The target was the flagellar protein FliT from Castellaniella sp.

Target sequence: MNSPTHASAPSSPIPEARTLLQYQNIALLSGKMLSLARTYQWDDLLGVYGHYAEAVHDLKDLPSTAPANQHQTRRLLHRTLEHDARLRALLNPEIARLGHLLGHDRRKKSLLRQYGAPQPTPLA

Starting binder sequence: QERLLRFLESALEEFEEEDDDEDEDEEVEQAQAALAMIARLAESGEDGEEDVRRSIRELLRRALSLLLSYNSRQLERHFDARQ

All structures and binding effects described here were predicted, not measured.

## Round 1: positions 13 and 67

The starting binder, the first template, received aspartate in place of Glu13, which had no steady contact, and isoleucine in place of Leu67, which lay against target Tyr49. Modelling indicated a weaker interface, and the template was kept. Ile67 still met Tyr49 in a shifted pose, so the contacts did not explain the decline.

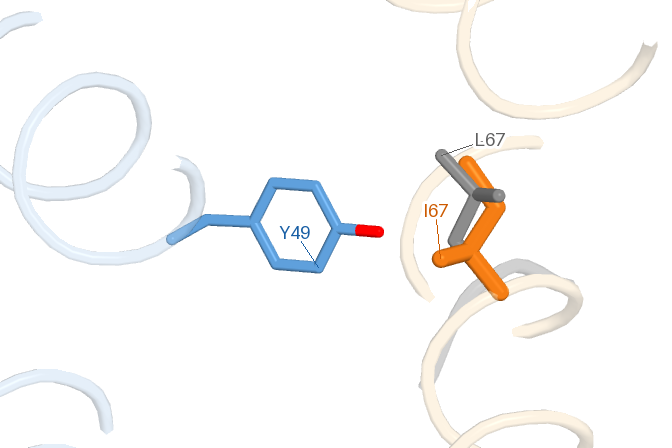
Isoleucine (orange) in place of Leu67 (gray), with target Tyr49 (blue). Each close-up shows one of several predicted models, with close polar atoms joined by dashes; only those that persist from model to model count as bonds in the text.

## Round 2: position 68

Isoleucine was put in place of Leu68, which touched target Met33, Tyr49, Tyr52, Leu87 and Arg88. This variant was predicted to bind more strongly and became the template. Ile68 met target Tyr49, Asp84, Leu87 and Arg88, and binder Ser65 gained hydrogen bonding to Arg88. The pose shifted, suggesting that branching nearer the backbone seated the helix better.

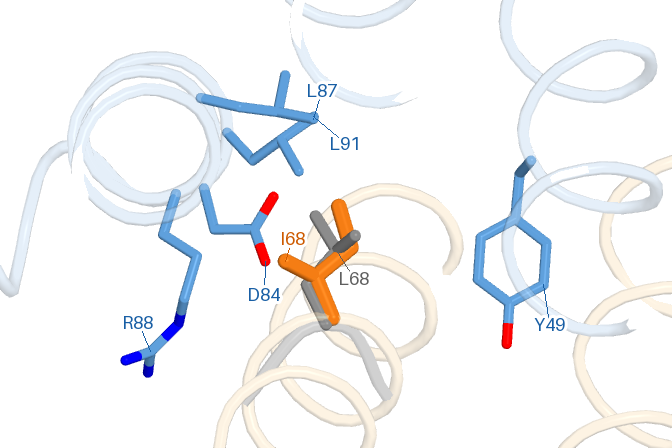
Isoleucine in place of Leu68, with the old binder overlaid on the new pose, near target Tyr49, Asp84 and Arg88.

## Round 3: positions 64, 67 and 75

Asparagine went in place of both Leu64 and Leu67, neighbours of target Tyr49, and aspartate in place of Leu75, which touched target Ile26, Val56 and Thr80. The mutations badly hurt predicted binding and were dropped. No reliable pose emerged, probably because burying polar groups against this largely nonpolar surface is costly.

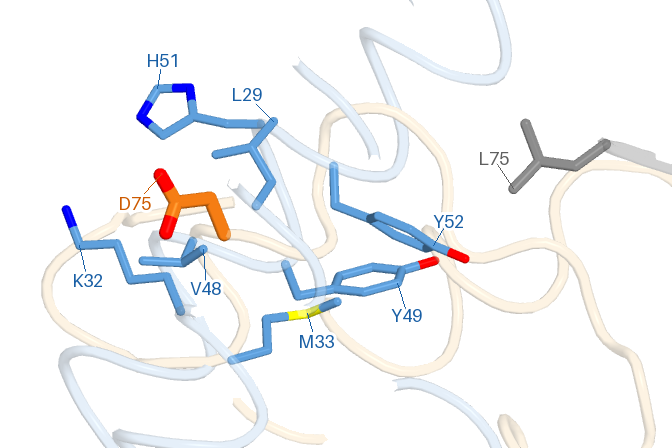
Aspartate in place of Leu75, superimposed on the earlier pose, with target Met33, Tyr49 and Tyr52.

## Round 4: positions 61 and 64

Methionine was placed at position 61 in place of arginine, which touched target Leu91, and glycine in place of Leu64, which touched target Leu45, Tyr49 and Leu91. The computed outcome was strongly negative for binding, and the template stood. Met61 reached target Trp42, Leu91, Glu94 and Ile95, but Gly64 made no steady contact. Lost leucine packing and glycine's poor helix propensity were the likely causes.

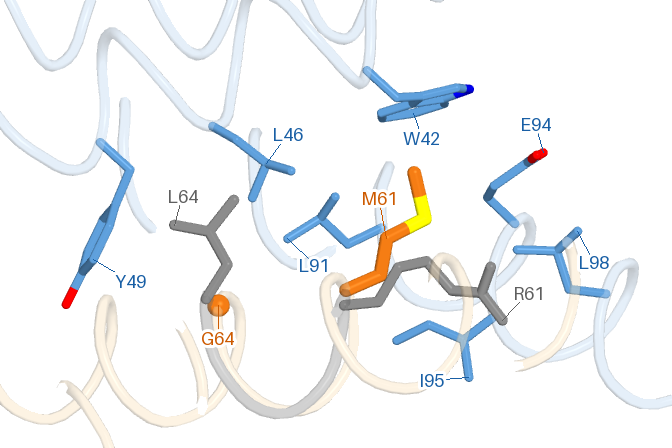
Methionine and glycine in place of Arg61 and Leu64, with target Trp42, Tyr49 and Leu91.

## Round 5: positions 32 and 71

This round put phenylalanine in place of Gln32 and leucine in place of Asn71, removing amides that hydrogen-bonded to target Tyr49. The modelled interface weakened, and neither was kept. Both new side chains lay against Tyr49 without those bonds, suggesting that this tyrosine favors a polar partner.

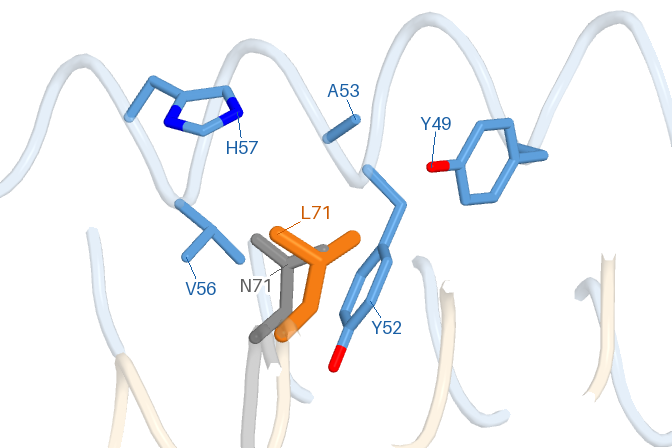
Leucine in place of Asn71, with target Tyr49, Tyr52, Ala53 and Val56.

## Round 6: positions 58 and 75

Glycine went in place of Glu58, which had no stable contact, and tryptophan in place of Leu75, which rested on target Ile26, Val56 and Thr80. The variant was expected to bind far more weakly than the template and was discarded. Trp75 reached target Tyr23, Leu76 and Leu77 but left Val56. Its bulk may have forced the accompanying pose shift, while glycine may have loosened the helix.

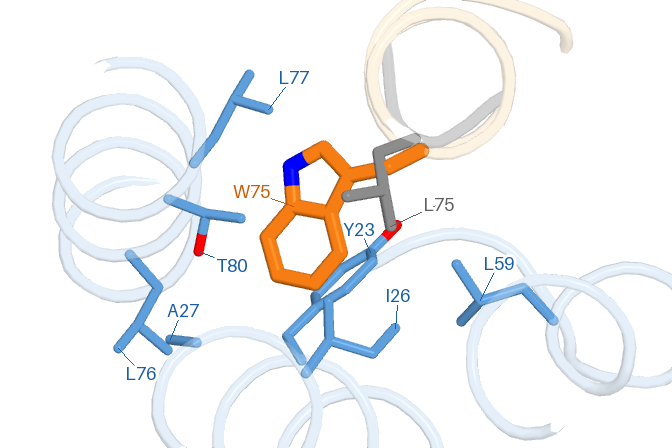
Tryptophan in place of Leu75, with target Tyr23, Ile26, Leu77 and Thr80.

## Round 7: positions 58 and 71

Lysine was introduced in place of the non-contacting Glu58, and histidine in place of Asn71, which hydrogen-bonded to target Tyr49 and touched Tyr52 and Val56. The pair helped predicted binding and entered the template. His71 kept those interactions and added packing against target Tyr49 and Ala53, plausibly because its ring offers both polarity and a flat face. Lys58 made no steady contact, though it may have contributed.

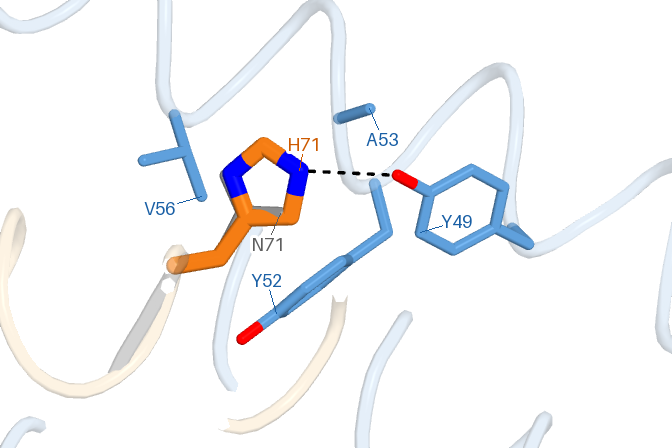
Histidine in place of Asn71, with target Tyr49, Tyr52, Ala53 and Val56.

## Round 8: positions 35 and 72

Tryptophan went in place of Leu35, which touched target Leu46 and Tyr49, and tyrosine in place of Ser72, which hydrogen-bonded to target Asp84. Computed binding fell sharply, and the template was retained. Trp35 kept only Leu46, while Tyr72 traded the hydrogen bond for contact with target Thr80 and Leu81. The pose moved, suggesting that one or both rings were too large.

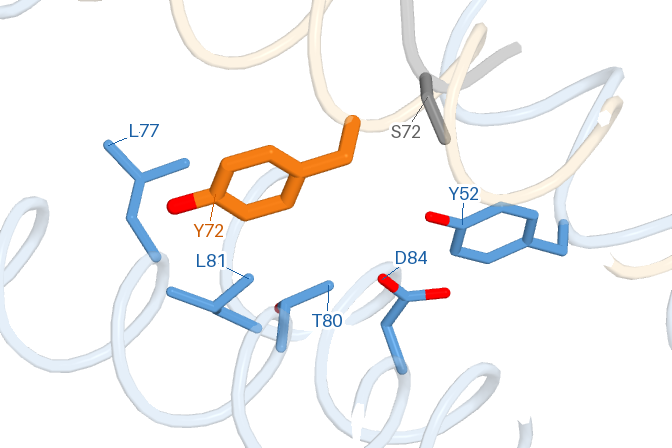
Tyrosine in place of Ser72, with target Thr80, Leu81 and Asp84.

## Round 9: position 78

Glutamine was tried in place of His78, which hydrogen-bonded to target Tyr23 and the backbone of Leu59, Leu62 and Pro63. The modelled interface was about as strong, leaving the template unchanged. Gln78 leaned on target Leu59 and Lys60, and binder Arg82 took up bonding to the Leu62 and Pro63 backbone, perhaps compensating.

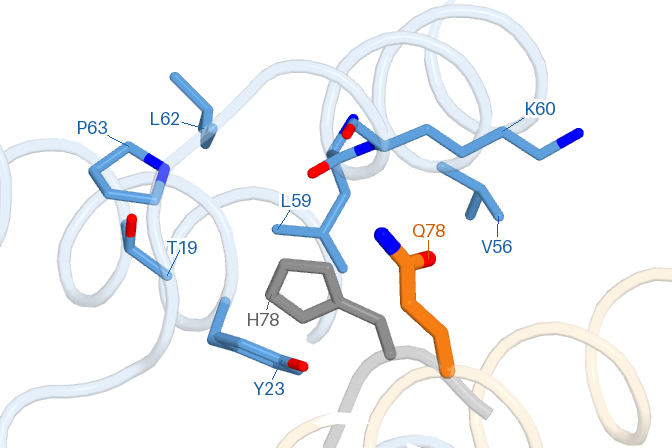
Glutamine in place of His78, with target Tyr23, Leu59 and Lys60.

## Round 10: positions 25 and 61

Asparagine went in place of Asp25, salt-bridged to target Lys60, and glutamate in place of Arg61, hydrogen-bonded to the target's Leu91 backbone. The variant was predicted to bind much like the template, which stayed. Asn25 only grazed target His57 and Lys60, and Glu61 merely rested against Leu91, so the lost polar interactions appeared dispensable.

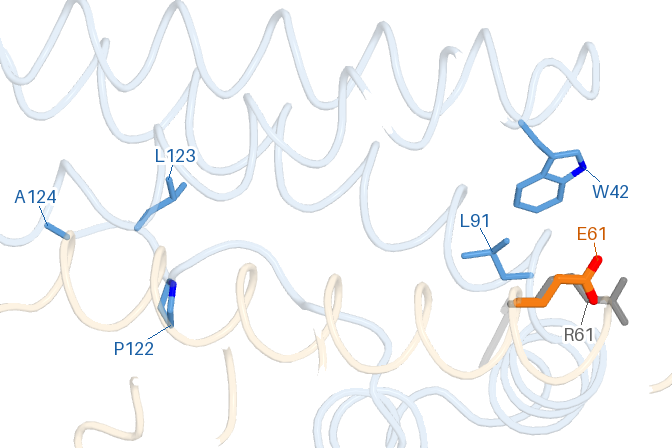
Glutamate in place of Arg61, with target Trp42 and Leu91.

## Round 11: positions 61 and 78

The binder received asparagine in place of Arg61, beside target Leu91, and arginine in place of His78, beside target Tyr23 and Leu59. The mutations were roughly neutral for predicted binding and were not adopted. Asn61 preserved the Leu91 interactions, while Arg78 touched only target Lys60, again suggesting tolerance at both positions.

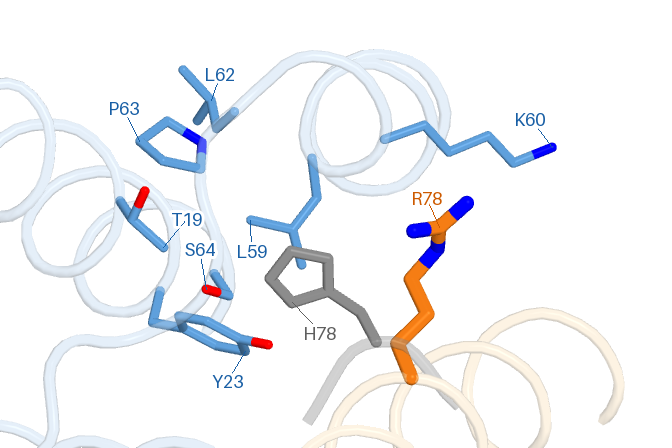
Arginine in place of His78, with target Tyr23, Leu59 and Lys60.

## Round 12: positions 57, 75 and 76

Histidine went in place of Arg57, aspartate in place of Leu75 and proline in place of Glu76. The old residues touched target Pro122, Ile26 with Val56, and Leu81, respectively. The computed effect on binding was heavily negative, and the template stood. The variant could not be placed reliably, probably reflecting charge at a nonpolar site, a helix-breaking proline, or both.

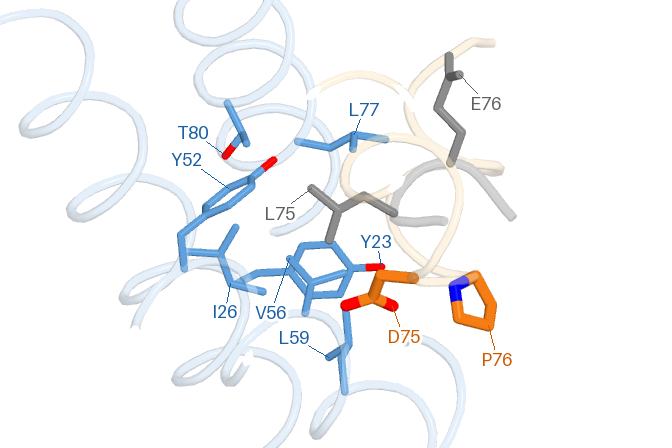
Aspartate and proline in place of Leu75 and Glu76, superimposed on the earlier pose, with target Ile26 and Val56.

## Round 13: positions 1, 31 and 82

This round put methionine in place of Gln1, valine in place of Ala31 and lysine in place of Arg82, all positions without steady target contact. Modelling indicated a stronger interface, and the variant became the template. Only Lys82 reached the target, at Ser64, and binder Asp25 lost its salt bridge. These contacts did not clearly account for the gain.

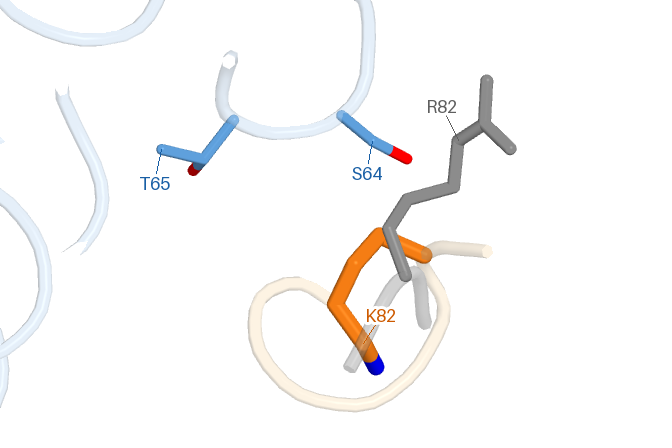
Lysine in place of Arg82, with target Ser64 and Thr65.

## Round 14: position 25

Glutamate was tested in place of Asp25, now without a lasting contact. The variant was expected to bind more weakly than the template and was set aside. Glu25 nevertheless hydrogen-bonded to target His57 and formed a salt bridge with Lys60, leaving the decline unexplained.

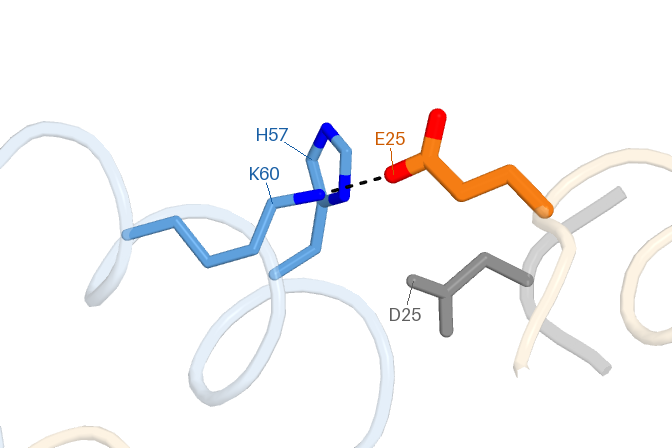
Glutamate in place of Asp25, with target His57 and Lys60.

## Round 15: positions 62 and 79

Asparagine went in place of the non-contacting Arg62, and tyrosine in place of Phe79, which lay against target Gln70, Thr73, Arg74 and Leu77. The pair hurt predicted binding and was dropped. Asn62 brushed target Asn92, and Tyr79 lost Gln70 as the pose shifted, possibly because its hydroxyl fitted poorly.

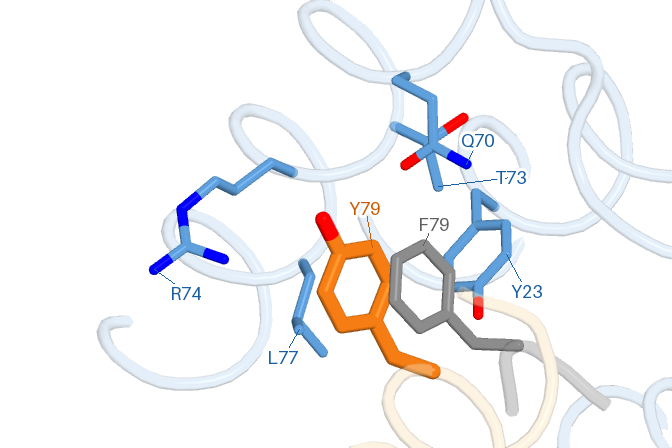
Tyrosine in place of Phe79, with target Gln70, Thr73, Arg74 and Leu77.

## Round 16: positions 74, 79 and 83

Tyrosine in place of Phe79 was combined with glutamate in place of Gln74, which skimmed target Val56 and Lys60, and asparagine in place of the non-contacting Gln83. The computed outcome was negative for binding, and the template remained. Glu74 formed a salt bridge with Lys60 and Asn83 grazed the target, but Tyr79 again lost target Gln70. The recurrence implicated tyrosine, although it was never tested alone.

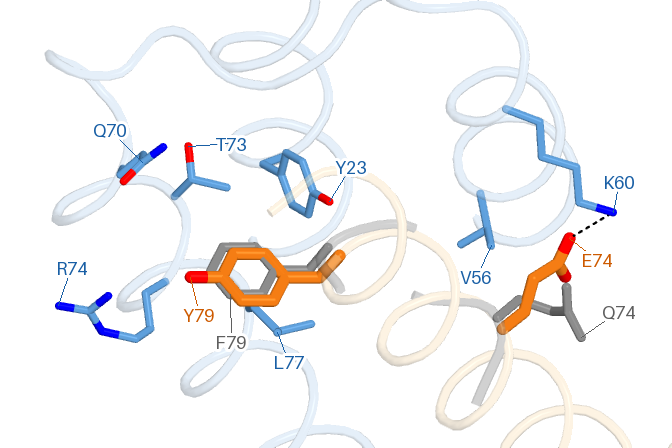
Tyrosine and glutamate in place of Phe79 and Gln74, with target Lys60, Gln70 and Leu77.

## Round 17: positions 61 and 74

Tyrosine went in place of Arg61, which engaged target Leu91, and tryptophan in place of Gln74, which lightly touched target Val56 and Lys60. Modelled interface strength was about the same, and the template was kept. Tyr61 spread over target Trp42, Leu91, Glu94, Ile95 and Leu98, and Trp74 over target Val56, Leu59 and Lys60. Binder His71 and His78 lost target Val56 and Tyr23, respectively, perhaps offsetting the added packing.

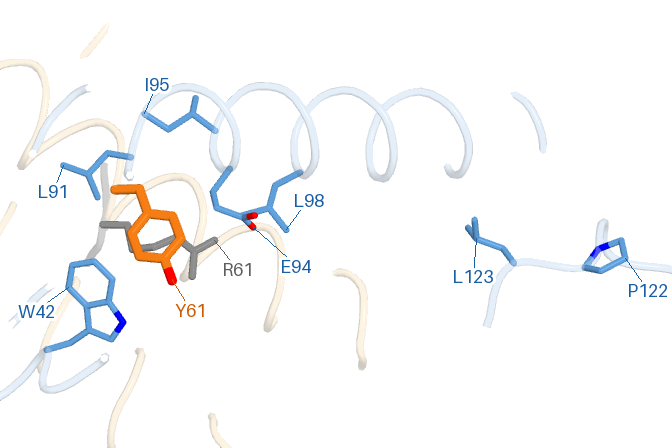
Tyrosine in place of Arg61, with target Trp42, Leu91, Ile95 and Leu98.

## Final design and target preferences

The best design carried the mutations from rounds 2, 7 and 13 and was predicted to bind far better than the start, with a confidently modelled interface.

Final binder sequence: MERLLRFLESALEEFEEEDDDEDEDEEVEQVQAALAMIARLAESGEDGEEDVRRSIRKLLRRALSLLISYHSRQLERHFDAKQ

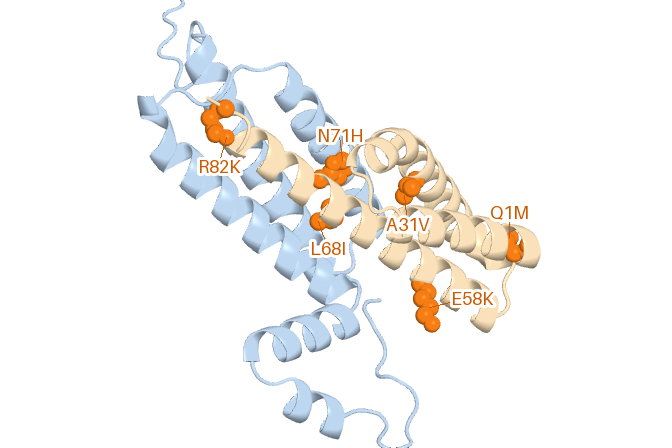
The final complex, with the target pale blue, the binder pale orange and side chains differing from the start as orange spheres.

The predictions favored an interface carried by the binder's third helix, with medium-sized nonpolar side chains: Leu64, Leu67 and Ile68 around target Tyr49, and Leu75 against target Ile26 and Val56. Binder Leu35 and Leu60 covered target Leu46, and binder Phe79 suited the patch at target Gln70 and Leu77. They also favored compact hydrogen-bonding groups, with binder Gln32 and His71 serving target Tyr49 and binder Ser72 serving target Asp84. Binder positions 61 and 78 tolerated varied side chains.

Mostly on the evidence of combined mutations, the predictions disfavored polar residues at binder positions 64, 67 and 75, glycine or proline in the third helix, bulky aromatics at 35, 72 and 75, nonpolar residues at 32 and 71, and tyrosine at 79. Variants that added a salt bridge to target Lys60 showed no predicted gain.